User: What is the starting design, and how does it sit on adenosylcobinamide kinase from Bacillota?

Target: MCVTLVVGGARSGKSSFAENKAKEYGKNIAYIATSVVTDKSMADRVKKHREQRPNEWKTIETYKNFNTLIDNNDFLSSDTIMIDCITTLICNFMVDSKIDFDNCLMKDVNKLEATIKHDILDLIHICKDLDKHLVIVSNEVGLGVVPAYYMGNFFRDISGRMNAFIAKESDNVYFTVSGIPMKLKSKGVNIHCSEDY

Starting binder: MSKKERSDKISEANHAKKMFNYLSLMVIIAGGDTEKRIELIREMAEFAKKMNPKYREKRLKQIKKPPDEYKLLMKFLN

Folding the sequences together gives this model.
């Protein structure tokens, strides 16, 4: 089993590449969809996204409490897990947190970030313990325009730190740009590192 | 208005607030994907109509940067 992170910006090809890696790693794939499904317009968007995936893949709609996946039959019967995506997962945690990001204490934001990290680490550990390949998709959002509001700035900061954290926990890391995947980490070793890493 | 009807309206407004904020973060993810960004902003406008008016006013002031996204949001609100 291996843990693979695929990071890229909008229209970078990250989802297509991640799907191909998941098919390369295994035959019984479960897809963890982290998007919110709470009304008709969001259900239509999730349905369109689902129709773009291979039909035989099982879909698990959740963004949290990954420690309970040990009781999910679709998860247990799969040899490869693809989660898409971490940045949407972060969005869900932030929106559901009830934190007023305009008037919050940093300790509250730090506690939220620690909760997100713990849930992601649970997924990684369960996949390792059950010998399942794990493909993690995330967005690079730090190279874009800086939002002029606190919630957006916290989102960019948390996303950047979480991507770095997941990269440290991953065996393989790819950065997709212009439809081309760059391999940044292989077999747990940075392959384009400076002498300082 | 009954207590139940008032409670239902507050619940609807809180849901619309959550969806508006979720979509605003999705706009950050969409980045340079103009078609996706326009679609998200159109949906944000629909939820903005349903959320608390004072909260809507606050969020519209915050979104004035970047101004192109603000102009598009105001277009869909009208």
């Amino acid at each position: 089993m291996c843990v693979t992170l695929v990071v890229g910006g909008a229209r970078s090809g990250k989802s297509s590449f991640a799907e191909n890696k998941a098919k390369e790693y295994g035959k019984n794939i479960a897809y963890i969809a982290t998007s919110v499904v709470t009304d008709k317009s969001m259900a239509d968007r999730v349905k369109k996204h689902r129709e773009q995936r291979p039909n035989e893949w099982k879909t698990i709609e959740t963004y949290k409490n990954f420690n309970t996946l040990i009781d999910n039959n679709d998860f247990l019967s799969s040899d490869t897990i693809m989660i898409d995506c971490i940045t949407t997962l972060i969005c869900n945690f932030m929106v559901d947190s009830k934190i007023d990001f305009d008037n919050c204490l940093m300790k509250d934001v730090n506690k939220l970030e620690a909760t997100i990290k713990h849930d992601i680490l649970d997924l990684i550990h369960i996949c390792k313990d059950l010998d399942k390949h794990l493909v993690i998709v995330s967005n690079e959002v730090g190279l874009g325009v800086v939002p002029a509001y606190y919630m957006g700035n916290f989102f960019r900061d948390i996303s950047g730190r979480m991507n770095a954290f997941i990269a440290k926990e991953s065996d393989n890391v790819y950065f997709t740009v212009s439809g081309i995947p760059m391999k940044l980490k292989s077999k747990g070793v940075n392959i384009h590192c400076s002498e300082d890493y | 208005m009954s207590k139940k009807e008032r409670s239902d309206k507050i619940s609807e407004a809180n849901h619309a607030k959550k969806m508006f904020n979720y979509l605003s973060l999705m706009v950050i993810i969409a980045g340079g994907d103009t078609e996706k960004r326009i679609e998200l902003i159109r949906e944000m406008a629909e939820f903005a109509k349903k959320m608390n008016p004072k909260y809507r006013e606050k969020r519209l002031k915050q979104i004035k940067k970047p101004p192109d996204e603000y102009k598009l949001l105001m277009k869909f609100l009208n």

Advisor: This 78-residue minibinder rests mainly on its first helix. Its Tyr22, Leu25, Ile28 and Ile29 cover a largely nonpolar target patch that includes Cys91, Val95, Met151 and Phe155. Around them, binder Lys18, Asp33 and Lys58 form salt bridges with target Asp96, Arg11 and Asp102, respectively. Every structure and outcome here comes from prediction, with no binding measured.

User: What does changing methionine 26 to glutamine do?

Advisor: The result is superior by the score and becomes the working design. Methionine in this first-helix position only grazes target Thr88 and Cys91. Glutamine has similar reach, but its amide hydrogen-bonds to Thr88, which probably explains the gain.

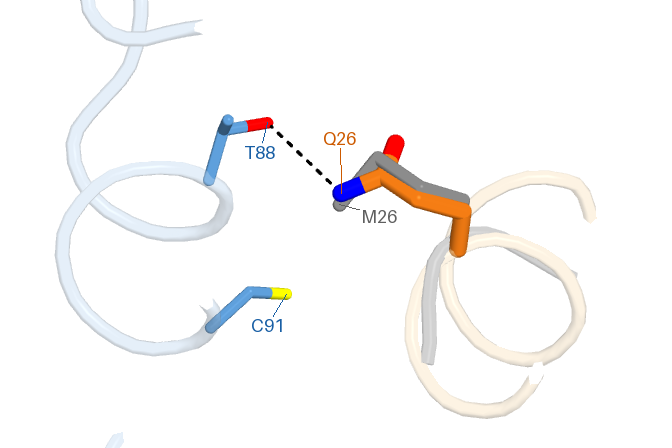
Methionine 26 to glutamine near target Thr88 and Cys91, with the old side chain gray, the new one orange and target residues blue. In every panel, a dashed line is a polar contact in that particular model; only those that persist from model to model count as bonds in the text.

User: And glutamine 62 to methionine?

Advisor: That is inferior by the score, so glutamine stays. From the third helix, it hydrogen-bonds to target Asp102 and lies against Tyr149. Methionine keeps only packing on Asp102, whose carboxylate seems to prefer a hydrogen-bond donor.

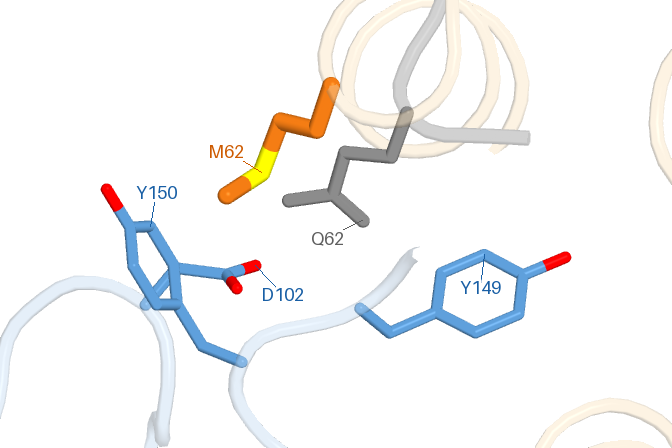
Glutamine 62 to methionine near target Asp102, Tyr149 and Tyr150.

User: Suppose a round combines tyrosine 22 to leucine, leucine 23 to phenylalanine, aspartate 33 to glutamate and phenylalanine 47 to tyrosine?

Advisor: By the score it is inferior, and it is dropped. Leu22 keeps target Cys91 and Val95 but loses Thr88 and Asn92, and the binder's Gln26 bond disappears. Glu33 trades its salt bridge for a bond to target Arg11's backbone. New contacts, including Phe23 with target Met42 and Tyr47 with target Asp39, apparently cannot compensate, though no single cause is isolated.

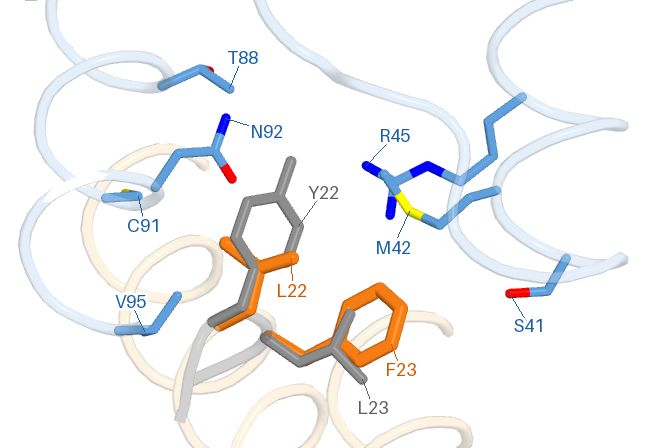
Tyrosine 22 to leucine and leucine 23 to phenylalanine near target Met42, Thr88, Cys91, Asn92 and Val95.

User: What about phenylalanine 47 to tyrosine alone?

Advisor: It is about level by the score and is not kept. Either ring on the second helix merely brushes target Asp39, and the added hydroxyl finds no steady partner here.

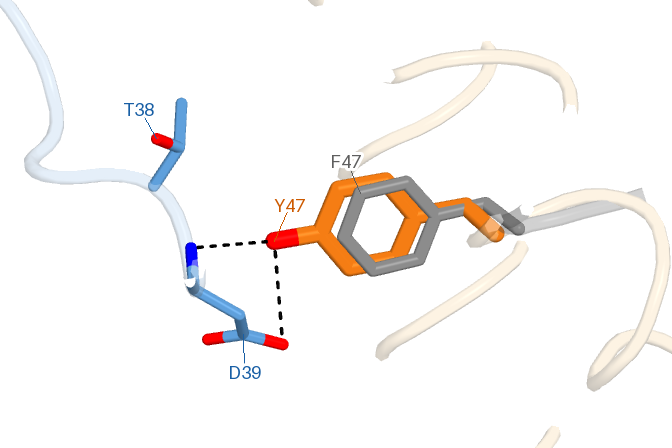
Phenylalanine 47 to tyrosine near target Thr38 and Asp39.

User: How about lysine 18 to phenylalanine, phenylalanine 20 to tyrosine, asparagine 21 to leucine and isoleucine 29 to lysine?

Advisor: The set is far inferior by the score and is discarded, with no reliable placement predicted. It removes the charge that pairs with target Asp96 and puts a charge where Ile29 meets target Thr87, Asn139 and Phe155. Either could plausibly hurt.

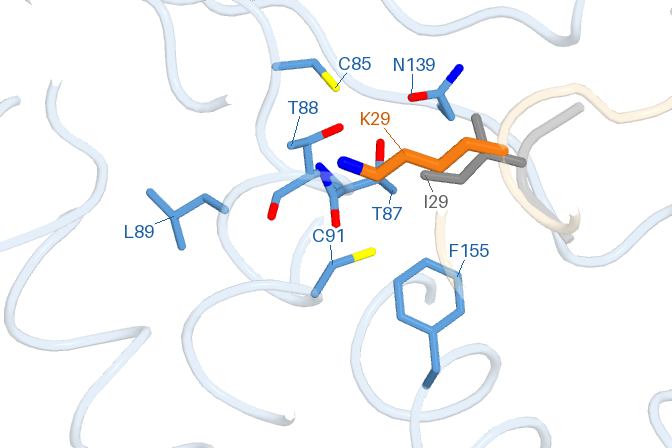
Isoleucine 29 to lysine, overlaid on the earlier pose, near target Thr87, Asn139 and Phe155.

User: And lysine 18 to tyrosine, leucine 25 to aspartate, aspartate 33 to tyrosine and lysine 58 to leucine?

Advisor: Far inferior by the score, this variant has no trustworthy pose and is set aside. The partners of target Asp96, Arg11 and Asp102 lose their charges. Aspartate also replaces a leucine nestled against target Cys91, Met151 and Phe155, where shedding its water would likely be costly.

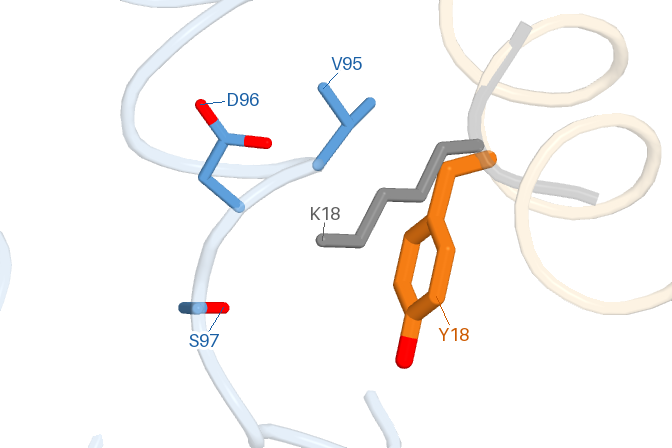
Lysine 18 to tyrosine, overlaid on the earlier pose, near target Val95, Asp96 and Ser97.

User: What happens with glutamate 43 to aspartate?

Advisor: The score is essentially unchanged, so glutamate remains. The shorter second-helix acid keeps the salt bridge to target Arg45, adds one to Lys48 and hydrogen-bonds to His49. The contacts do not explain why this brings no gain.

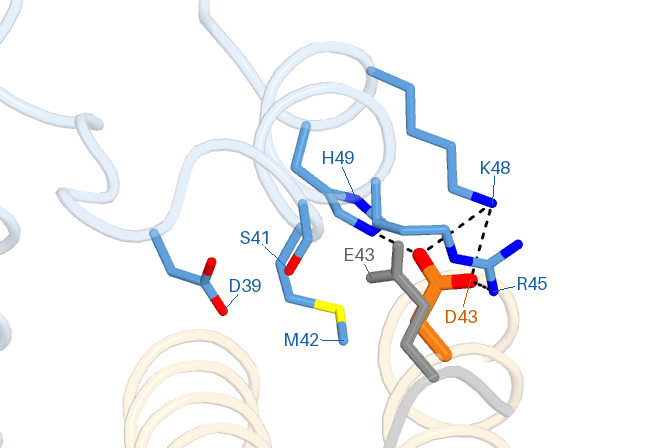
Glutamate 43 to aspartate near target Arg45, Lys48 and His49.

User: What of leucine 23 to lysine, isoleucine 28 to threonine, isoleucine 29 to leucine and glutamine 62 to proline?

Advisor: Together they are far inferior by the score and are rejected, leaving the pose uncertain. Threonine offers less nonpolar surface where Ile28 meets target Pro147, Gly152 and Phe155, and leucine reshapes the neighboring contact. Proline cannot donate a hydrogen bond to target Asp102 and may disrupt its helix. Their separate effects are unknown.

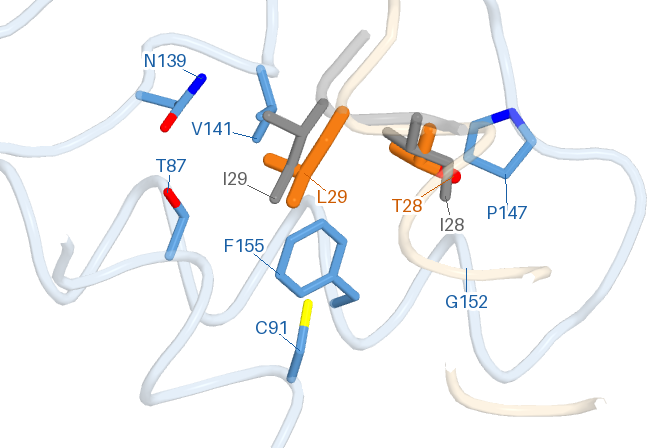
Isoleucine 29 to leucine and isoleucine 28 to threonine near target Thr87, Asn139, Pro147 and Phe155.

User: And tyrosine 22 to isoleucine, glutamine 26 to serine, leucine 40 to alanine and arginine 59 to asparagine?

Advisor: This round is far inferior by the score, yields no dependable pose and is not carried forward. Binder Leu40 and Arg59 hardly reach the target, so suspicion falls on the lost ring against target Thr88, Cys91, Asn92 and Val95, and on a serine perhaps too short to reach Thr88.

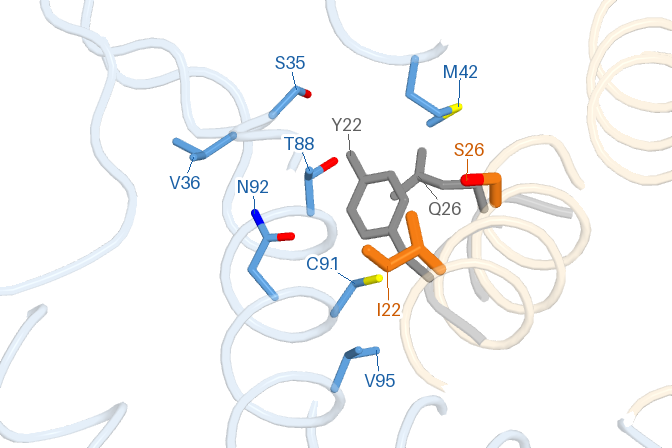
Tyrosine 22 to isoleucine and glutamine 26 to serine near target Thr88, Cys91, Asn92 and Val95.

User: Does glutamate 39 to aspartate matter?

Advisor: It roughly ties by the score, and the working design stands. This second-helix glutamate only skims target Arg45, so little is lost when aspartate makes no lasting contact.

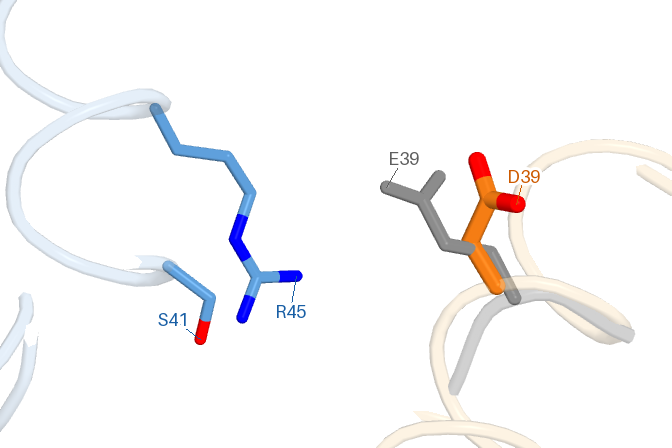
Glutamate 39 to aspartate near target Ser41 and Arg45.

User: How does tyrosine 22 to tryptophan fare?

Advisor: About even by the score, so tyrosine stays. The larger ring keeps target Cys91 and Val95, reaches Met42, Val46 and His49, and hydrogen-bonds to Asn92. However, binder Gln26 loses its bond to target Thr88, so gains and losses may cancel.

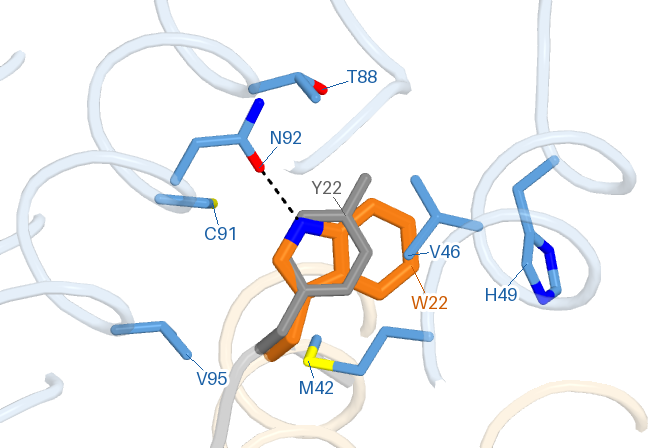
Tyrosine 22 to tryptophan near target Met42, Val46, His49, Cys91, Asn92 and Val95.

User: What about lysine 3 to alanine, serine 24 to arginine, threonine 34 to glutamate and phenylalanine 47 to tyrosine?

Advisor: The combination is superior by the score, and all its changes enter the working design. Arg24 keeps the backbone hydrogen bond to target Tyr149 and adds packing against it, plausibly through its long side chain. Binder Ile28 also reaches Tyr149, while Arg59 replaces Lys58 as partner to target Asp102. Binder positions 3 and 34 make no steady contact and Tyr47 only a faint one, so Arg24 is a likely but unproven contributor.

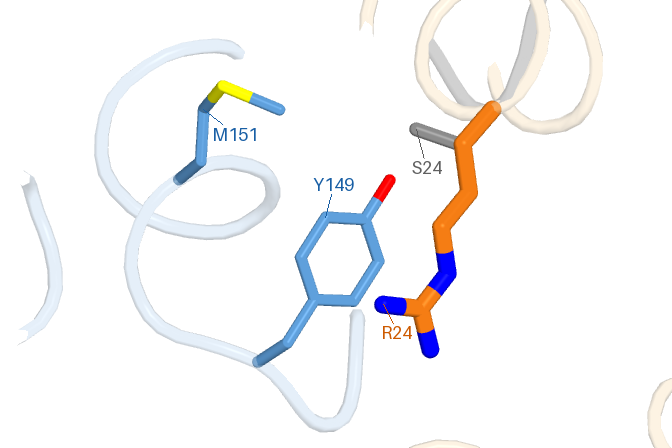
Serine 24 to arginine near target Tyr149 and Met151.

User: And arginine 24 to serine, glutamine 26 to methionine, glutamate 34 to threonine and tyrosine 47 to phenylalanine?

Advisor: These reversals are inferior by the score and are not adopted. The hydrogen bond to target Thr88 goes, and both Ser24 and Ile28 of the binder lose their hold on target Tyr149. That fits the earlier rounds without separating the causes.

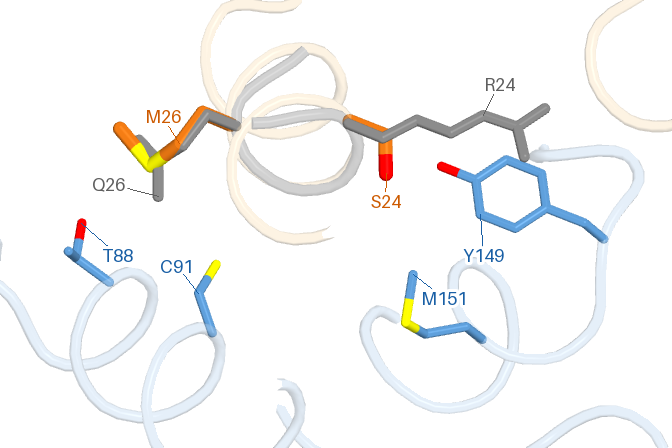
Arginine 24 to serine and glutamine 26 to methionine near target Thr88, Cys91, Tyr149 and Met151.

User: What does proline 66 to aspartate do?

Advisor: It is superior by the score and joins the working design. The loop proline scarcely meets target Ala148, and aspartate has no steady target contact. Binder Leu25 gains packing on target Met94, perhaps through a small shift, but the contacts offer no direct explanation.

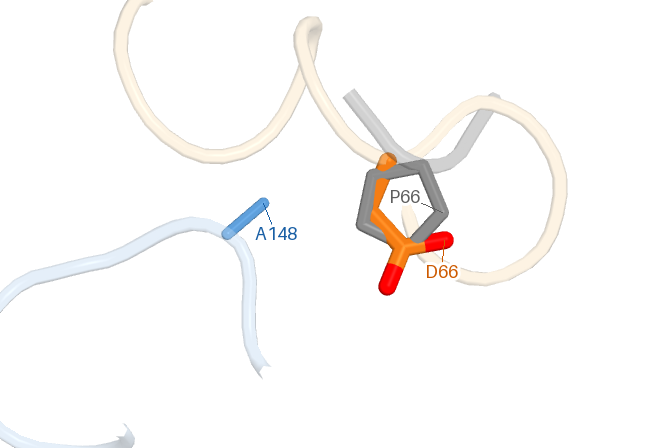
Proline 66 to aspartate near target Ala148.

User: How about asparagine 21 to tyrosine, tyrosine 22 to arginine, arginine 24 to glutamate and aspartate 33 to proline?

Advisor: By the score that is far inferior, and it is abandoned. Tyr21 still meets target Met151, and Arg22 gains a salt bridge to target Asp96 and a bond to Asn92, but gives up Val36, Thr88 and Cys91. Glu24 loses the backbone bond to target Tyr149, and Pro33 the salt bridge to target Arg11. Binder Leu25 and Gln26 lose contacts too, suggesting a broadly loosened fit.

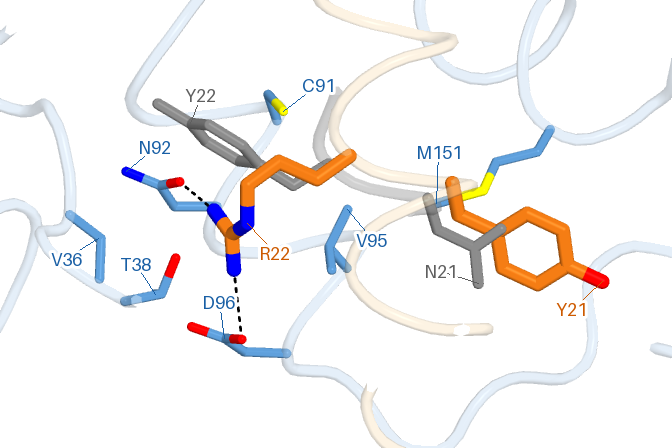
Tyrosine 22 to arginine and asparagine 21 to tyrosine near target Val36, Asn92, Asp96 and Met151.

User: And leucine 25 to phenylalanine?

Advisor: This is far inferior by the score, so leucine stays. The ring keeps target Cys91, Met94, Met151 and Phe155 and adds Val95, but loses Tyr149. Binder Arg24 and Ile28 also lose contacts with Tyr149, and binder Tyr22 loses Val95. The extra bulk probably pushes the helix out of position.

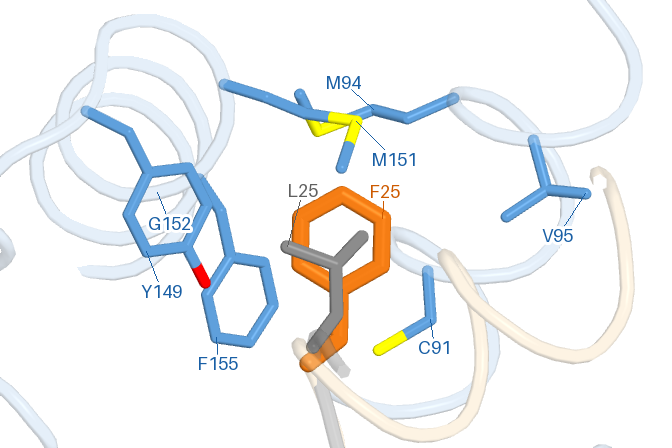
Leucine 25 to phenylalanine near target Cys91, Met94, Val95, Tyr149, Met151 and Phe155.

User: Which design is best overall?

Advisor: The one carrying Ala3, Arg24, Gln26, Glu34, Tyr47 and Asp66. It is far superior to the start by the score, with a confidently predicted interface in which its Tyr47 now hydrogen-bonds to target Asp39.

Final binder: MSAKERSDKISEANHAKKMFNYLRLQVIIAGGDEEKRIELIREMAEYAKKMNPKYREKRLKQIKKDPDEYKLLMKFLN

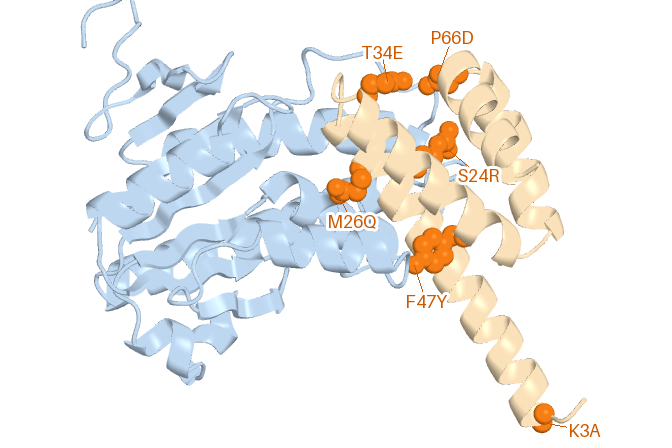
The final complex, with the target pale blue, the binder pale orange and side chains that differ from the start as orange spheres.

User: What does this target want from a binder?

Advisor: The predictions favor a helix presenting an aromatic ring at 22, leucine at 25 and isoleucines at 28 and 29 to the target's patch around Cys91, Val95, Met151 and Phe155. They also favor glutamine at 26 for target Thr88, glutamine at 62 for target Asp102 and aspartate over proline at 66. Arginine at 24 appears to suit target Tyr149.

At the rim, the best model pairs binder Lys18, Asp33 and Arg59 with target Asp96, Arg11 and Asp102. The clearest things to avoid are phenylalanine at 25 and methionine at 62. Charges in the nonpolar patch, a nonaromatic residue at 22 and removal of rim salt bridges also look unfavorable, though that evidence comes only from combined changes.